# Mutating a nanobody against an Acidithiobacillus glutaredoxin domain

The target is a glutaredoxin domain-containing protein from Acidithiobacillus, and the binder is a 126-residue nanobody.

Target sequence: MLTVPETDITIYTTPCCTDCEAIKRYLQELGFQYIEQDASLPGVAEALEKHYGFRSVPLTVIGESFFCGTFAEQKPRIDEALSRREL

Starting binder sequence: QVQLQESGGGLVQAGGSLRLSCAASERTLSYYNVGWFRQGPGKEREFAAAISFSGYRTYYADSVKGRFTISRDNDKNTVYLQMNSLKPDDTAVYYCAAGRPGRRRLRDFEKYIQYWGQGTQVTVSS

Backbone model:
């Protein structure tokens, strides 16, 4: 069954990524902790494609949900995913 | 720091309606879960309603379910409590409260409040 870890958020980022920084700042302001993974590293990019089917960043993973795109595109989905922990 | 200011309290007849507002100037509420508590004469302060930072989730005390509605307007940096079908037992000082969501659940809101308002009096006459 789907499990949403209340403590586990992972953000895949690259250096000099404005949207990556926006997502990190947003989560920090909300008081969420997260794990950052550098997707510019070859092993990480390959693992992303193998696991999720693409290599694009920023990639935000919350539980079993994942989102790509700009911060503006991801925000509604991030909000919903963070809110589902109440369910 | 977040400073909360309630408004909209007053005197209303039983069966009437009133809308409370909770605003934070110079600071955004959009990063916070926000809720309302009340303290009636001779009673302990009790939880009434809460809304998540995103607005997707709300949580109500059984005593106000179906009569009170909490909502938020992040563009106006304000949270509202619409109180309908008011009863004399709803007479209380109503307090706005805010806390960061983080890994916390909305139903546990009263356990992680960081900021309180000063309160606004609601009096419901028969």
């Amino acid at each position: 069954m789907l499990t949403v870890p209340e403590t586990d958020i992972t953000i895949y980022t690259t250096p000099c990524c404005t949207d990556c920084e926006a997502i990190k700042r947003y989560l920090q302001e909300l008081g969420f902790q997260y794990i950052e993974q550098d997707a510019s590293l070859p092993g990480v990019a390959e693992a992303l494609e193998k696991h999720y089917g693409f290599r694009s960043v920023p990639l935000t993973v919350i539980g079993e949900s994942f989102f790509c795109g700009t911060f503006a595109e991801q925000k509604p989905r991030i909000d919903e995913a963070l809110s589902r922990r109440e369910l | 720091q977040v400073q909360l200011q309630e408004s909209g309290g007053g005197l209303v007849q039983a069966g009437g309606s009133l809308r409370l507002s909770c605003a934070a100037s110079e600071r955004t509420l959009s990063y916070y879960n926000v809720g309302w508590f009340r303290q009636g004469p001779g009673k302990e302060r009790e939880f009434a309603a809460a809304i998540s930072f995103s607005g997707y989730r709300t949580y109500y005390a059984d005593s106000v379910k179906g009569r009170f509605t909490i909502s938020r307007d992040n563009d106006k940096n304000t949270v509202y409590l619409q109180m309908n079908s008011l009863k004399p037992d709803d007479t209380a000082v109503y307090y706005c409260a805010a806390g960061r969501p983080g890994r916390r659940r909305l139903r546990d809101f009263e356990k992680y409040i960081q900021y309180w308002g000063q309160g606004t009096q609601v009096t419901v006459s028969s």

Residues are numbered sequentially along each chain, not by an antibody scheme. All structures and changes in binding are computed, and none has been checked by experiment.

The site centres on two helical stretches of the target, one bearing Tyr26, Glu29 and Leu30, the other Asp79, Glu80, Leu82 and Ser83. The binder meets the first with Tyr31 of CDR1 and residues 100 to 102 of CDR3, and the second with CDR2, whose Phe53 bridges the two. Each round tests one mutation against the parent sequence, the best design so far.

1. Relative to the parent sequence, mutating arginine 104 to tyrosine is predicted to make a poorer binder. This CDR3 arginine has no steady target contact, yet the variant cannot be placed on the target with confidence. No lost contact explains the result.

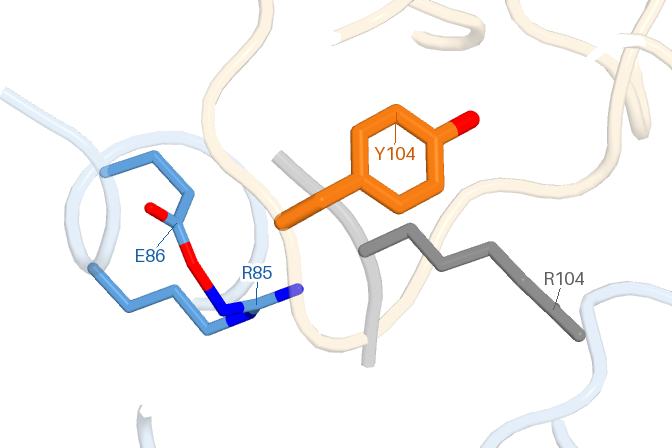
Arginine 104 to tyrosine near target Arg85 and Glu86, with the old side chain gray, the new one orange and the target's residues blue. Here and below, any dashes link polar atoms that lie close in one sampled model; a bond that most other predictions lack is treated as absent in the text.

2. Bearing the mutation of arginine 103 to glycine, the binder is expected to bind more strongly. The CDR3 arginine packs against target Glu6 and Thr7 and hydrogen-bonds to the Thr7 backbone, whereas glycine only grazes Phe32. Elsewhere, binder Phe53 and Leu106 gain packing and a backbone hydrogen bond, respectively, with target Glu86. Glycine's flexibility may let the loop settle there. The variant becomes the parent sequence.

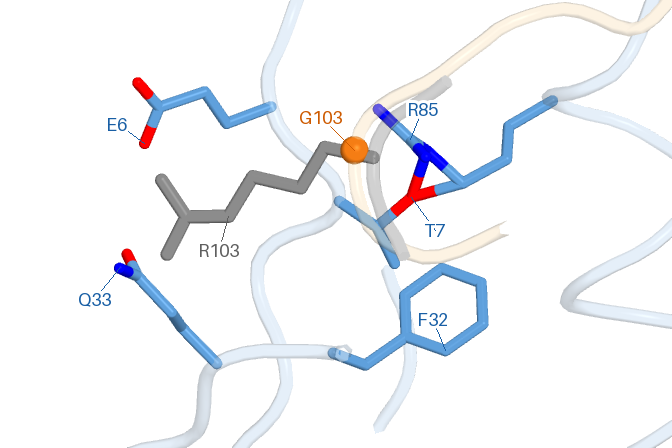
Arginine 103 to glycine, with target Glu6, Thr7 and Phe32.

3. For the proline 101 to arginine variant, predicted binding strength shrinks sharply. The CDR3 proline rests on target Leu30 and Phe32, while arginine yields no reliable pose. A compact, rigid ring probably suits this nonpolar patch better than a long, charged chain.

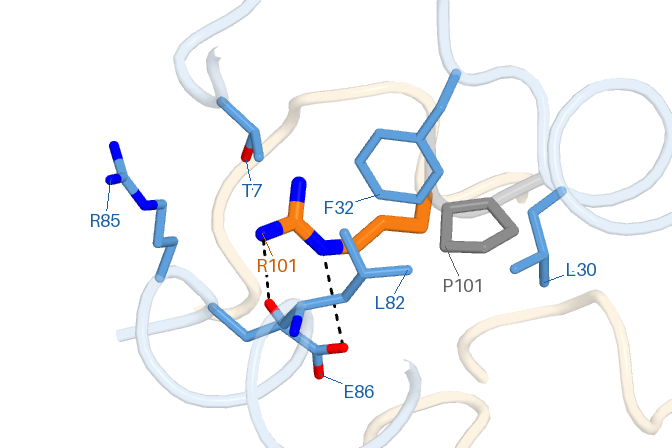
Proline 101 to arginine, with target Leu30, Phe32 and Leu82.

4. Mutating arginine 104 to tryptophan gives a poorer binder in the model. Old and new residues alike only brush target Glu86, so the contacts offer no explanation. Both aromatic replacements here fare worse than arginine.

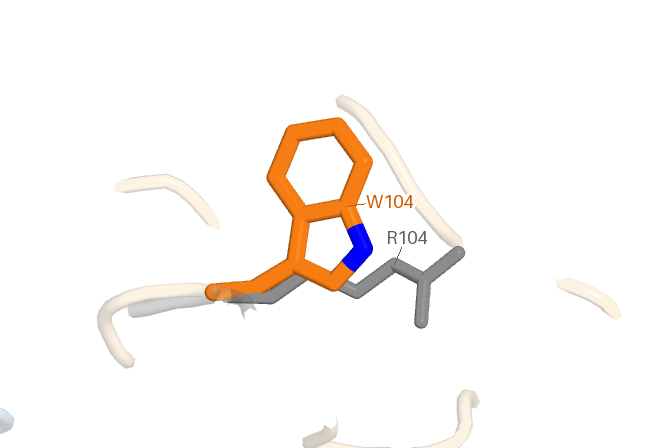
Arginine 104 to tryptophan, with no target residue close enough to draw.

5. With serine 54 mutated to aspartate, the binder is predicted to bind about as strongly as before. Either CDR2 residue packs on target Asp79 and hydrogen-bonds to Ser83. Binder Phe53, Arg105 and Leu106 lose contact with Glu86, perhaps offset by new packing of Phe53 on Ser83 and binder Arg57 on Arg84. Serine stays.

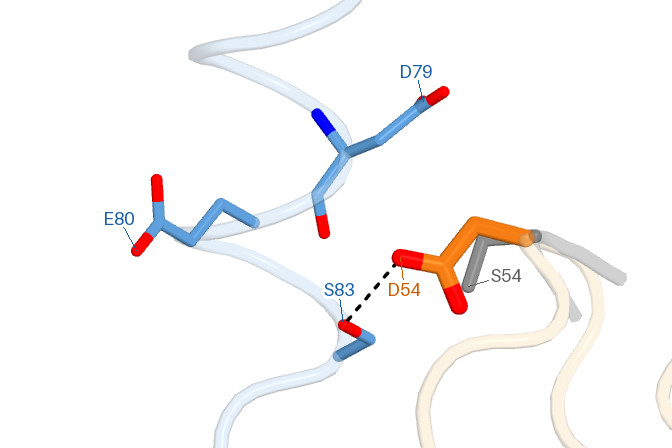
Serine 54 to aspartate, with target Asp79, Glu80 and Ser83.

6. For the arginine 57 to asparagine variant, computed binding strength grows. The CDR2 arginine merely packs on target Leu87. Asparagine keeps that contact and adds hydrogen bonds to Glu86 and the Ser83 backbone, suggesting that a short amide fits the polar groups at the helix end. This variant is the new parent sequence.

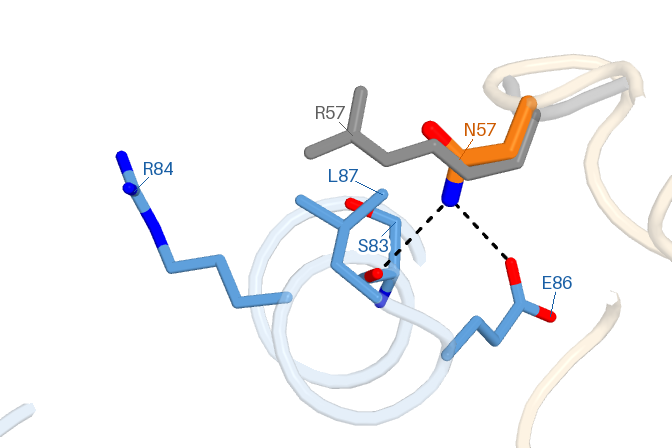
Arginine 57 to asparagine, with target Ser83, Glu86 and Leu87.

7. Relative to the parent sequence, mutating leucine 106 to alanine makes a poorer predicted binder. This CDR3 leucine forms a main-chain hydrogen bond with the backbone of target Glu86, a residue that alanine scarcely reaches. The larger side chain may hold the loop in position for that bond.

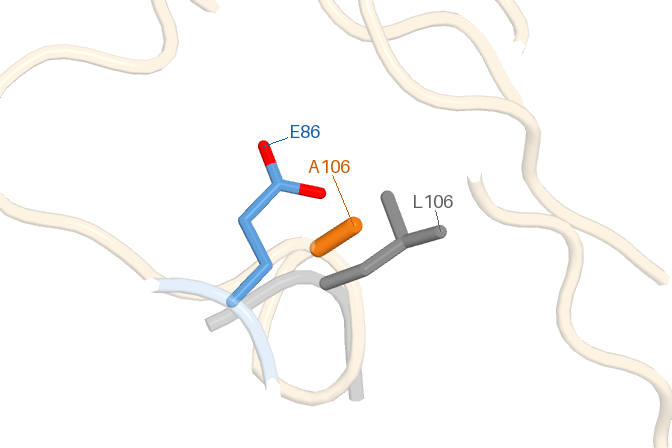
Leucine 106 to alanine, with target Glu86.

8. Bearing the mutation of glycine 102 to histidine, the binder is expected to bind much less strongly. The backbone hydrogen bond from CDR3 to target Leu30 survives, and histidine adds packing and a hydrogen bond at Gly31. The contacts thus do not explain the loss, though the loop may need a shape that only glycine adopts easily.

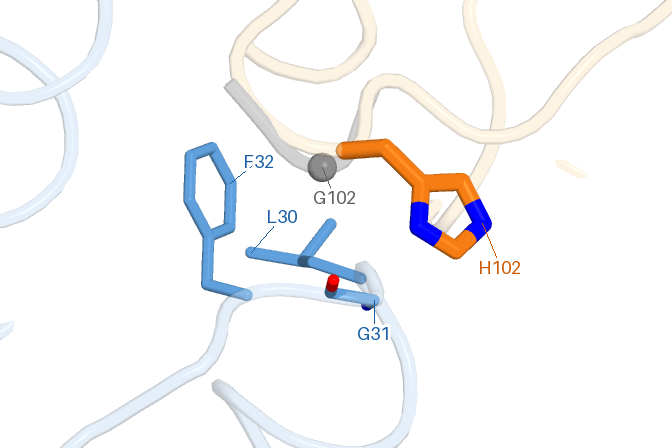
Glycine 102 to histidine, with target Leu30, Gly31 and Phe32.

9. For the serine 52 to arginine variant, modelled binding strength shrinks. The CDR2 serine hydrogen-bonds to target Glu86, whereas arginine bonds to the Leu82 backbone and packs on Ser83. Binder Asp108 gains a contact with Leu2, but Phe53 and Leu106 lose Glu86, and Asn57 loses its bond to Ser83. The long side chain apparently disrupts its neighbours.

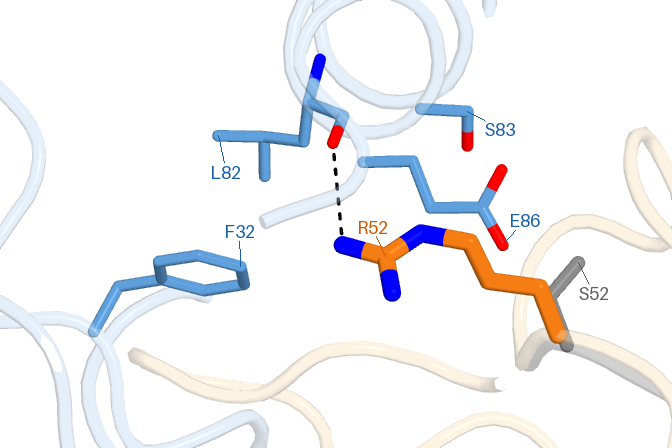
Serine 52 to arginine, with target Leu82, Ser83 and Glu86.

10. Mutating phenylalanine 53 to arginine is predicted to make a far poorer binder. The ring packs on target Leu30, Leu82 and Glu86. Arginine keeps only Leu30 and forms a salt bridge with Asp79, while binder Pro101 loses Phe32 and Arg105 loses Glu86. An ion pair seems a poor exchange for hydrophobic packing between the helices.

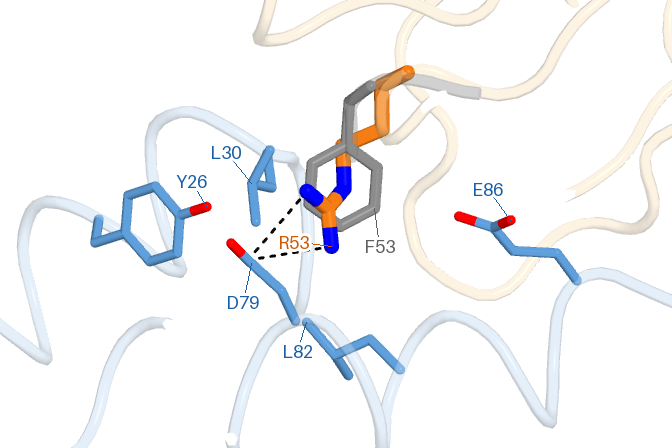
Phenylalanine 53 to arginine, with target Leu30, Asp79, Leu82 and Glu86.

11. With serine 54 mutated to arginine, the binder binds less strongly in the model. Both residues pack on target Asp79, and arginine adds a salt bridge to it. However, its charge lies near target Lys75, and binder Tyr56 loses contact with Glu80. These costs may outweigh the bridge.

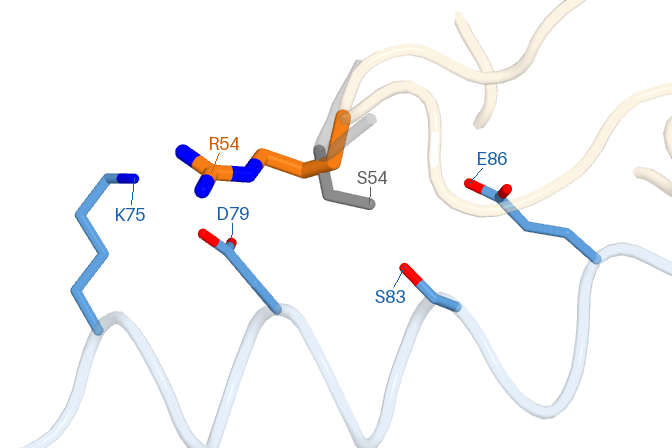
Serine 54 to arginine, with target Lys75 and Asp79.

12. For the tyrosine 56 to asparagine variant, predicted binding strength persists. The CDR2 tyrosine lies across target Asp79, Glu80 and Ser83, while asparagine touches only Ser83 but hydrogen-bonds to it. On this polar surface, the bond may compensate for lost packing. The parent sequence keeps tyrosine.

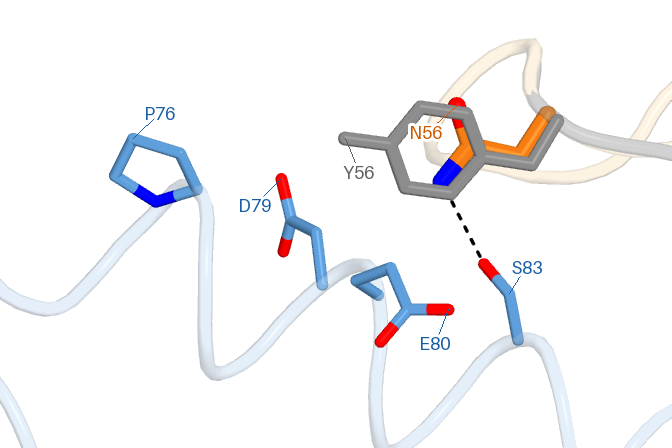
Tyrosine 56 to asparagine, with target Asp79, Glu80 and Ser83.

13. Relative to the parent sequence, mutating leucine 106 to valine is expected to make a poorer binder. Like alanine, valine loses the backbone hydrogen bond to target Glu86. Hydrophobicity alone appears insufficient, and leucine's length or shape probably matters.

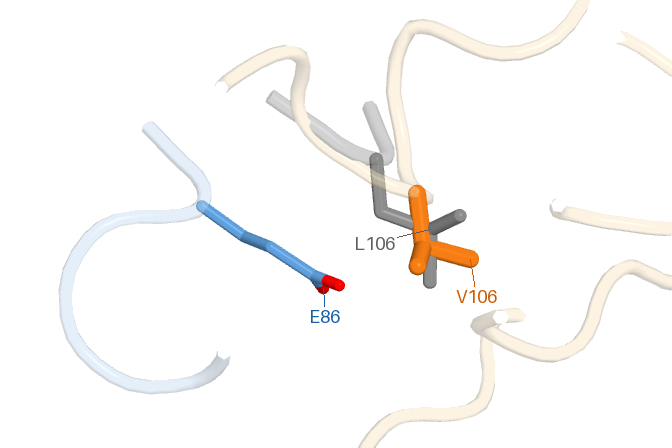
Leucine 106 to valine, with target Glu86.

14. Bearing the mutation of arginine 100 to glutamate, the binder is predicted to bind far less strongly. The CDR3 arginine forms a salt bridge with target Glu29, hydrogen-bonds to its backbone and packs on Leu30. The variant finds no dependable pose, plausibly because two negative charges would now face each other.

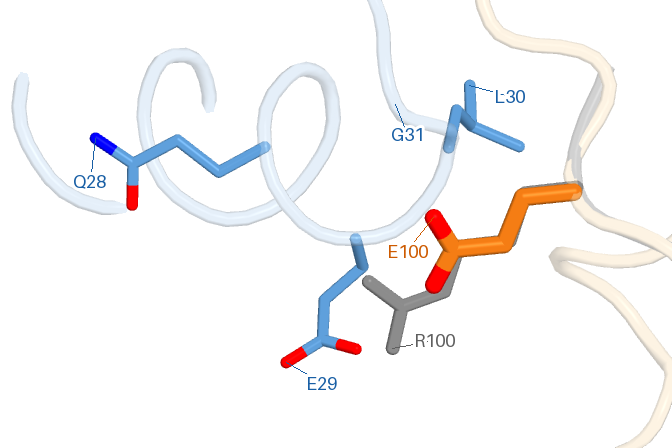
Arginine 100 to glutamate, laid onto the parent's pose, with target Glu29 and Leu30.

15. For the arginine 105 to tyrosine variant, computed binding strength holds about level. Both residues pack on target Glu86 and Leu87, so this CDR3 position seems not to require a charge. Binder Arg107 gains a hydrogen bond to the Leu87 backbone, while Phe53 loses Glu86. Arginine is retained.

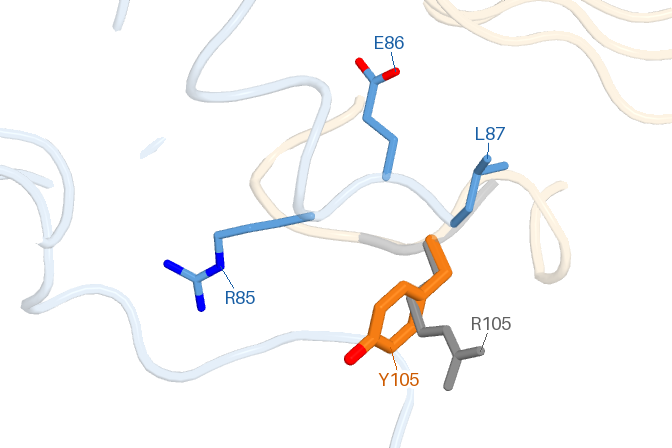
Arginine 105 to tyrosine, with target Arg85, Glu86 and Leu87.

16. Mutating tyrosine 31 to tryptophan gives a poorer binder in the model. The CDR1 tyrosine packs on target Tyr26, Glu29 and Leu30. Tryptophan loses Leu30, as does binder Arg100, suggesting that the double ring is too bulky to sit as closely.

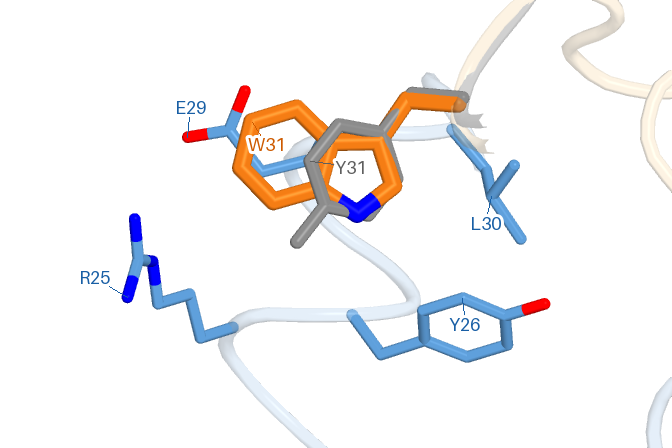
Tyrosine 31 to tryptophan, with target Tyr26, Glu29 and Leu30.

17. With tyrosine 31 mutated to leucine, the binder is expected to bind with essentially unchanged strength. Leucine preserves all of tyrosine's packing, although binder Arg100 loses its salt bridge with target Glu29. Fit apparently matters more here than aromaticity. Tyrosine stays.

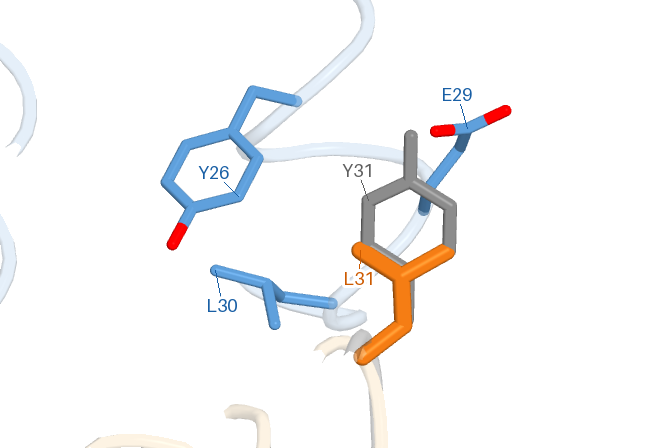
Tyrosine 31 to leucine, with target Tyr26, Glu29 and Leu30.

18. For the serine 54 to glutamine variant, predicted binding strength grows. Glutamine keeps the packing on target Asp79 and adds hydrogen bonds to its backbone and to Glu86, although binder Phe53 loses Glu86. The neutral amide seems to offer more reach than serine or aspartate without arginine's charge. This variant becomes the parent sequence.

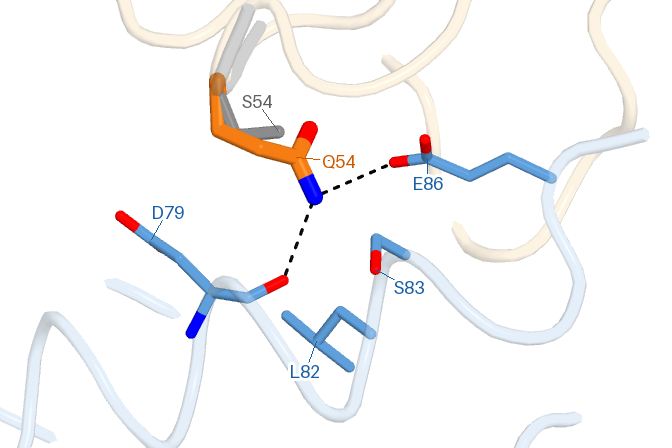
Serine 54 to glutamine, with target Asp79 and Glu86.

The best design combines arginine 103 to glycine, arginine 57 to asparagine and serine 54 to glutamine. It is predicted to bind far better than the starting binder, with a confidently modelled interface.

Final binder sequence: QVQLQESGGGLVQAGGSLRLSCAASERTLSYYNVGWFRQGPGKEREFAAAISFQGYNTYYADSVKGRFTISRDNDKNTVYLQMNSLKPDDTAVYYCAAGRPGGRRLRDFEKYIQYWGQGTQVTVSS

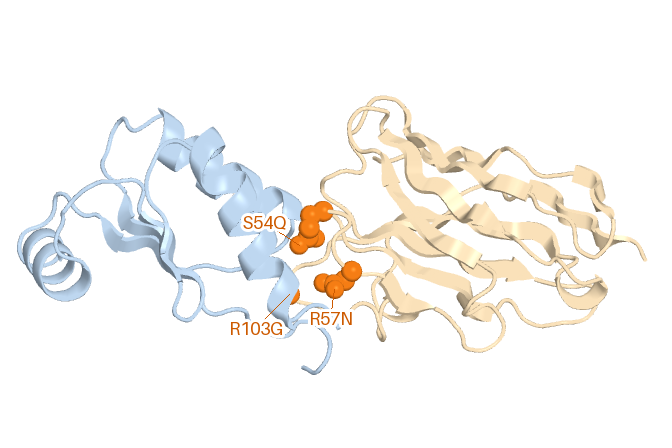
The final complex, with the target pale blue, the binder pale orange and side chains that differ from the start as orange spheres.

Against this target, the predictions favor a hydrophobic core flanked by polar contacts. Around target Leu30, Phe32 and Leu82, they favor binder Phe53 and Pro101, with Arg100 facing Glu29 and tyrosine or leucine at 31. Glycine is preferred at 102 and 103. Target Glu86 is a second anchor, best met by neutral hydrogen bonds from Ser52, Gln54, Asn57 and the backbone of Leu106. Binder positions 56 and 105 are more tolerant, accepting asparagine and tyrosine, respectively.

The predictions disfavor arginine at 52, 53, 54 or 101, glutamate at 100, histidine at 102, tryptophan at 31, tyrosine or tryptophan at 104, and alanine or valine at 106. Although the site is rich in acidic residues, they favor well-placed neutral amides in CDR2 over added positive charge.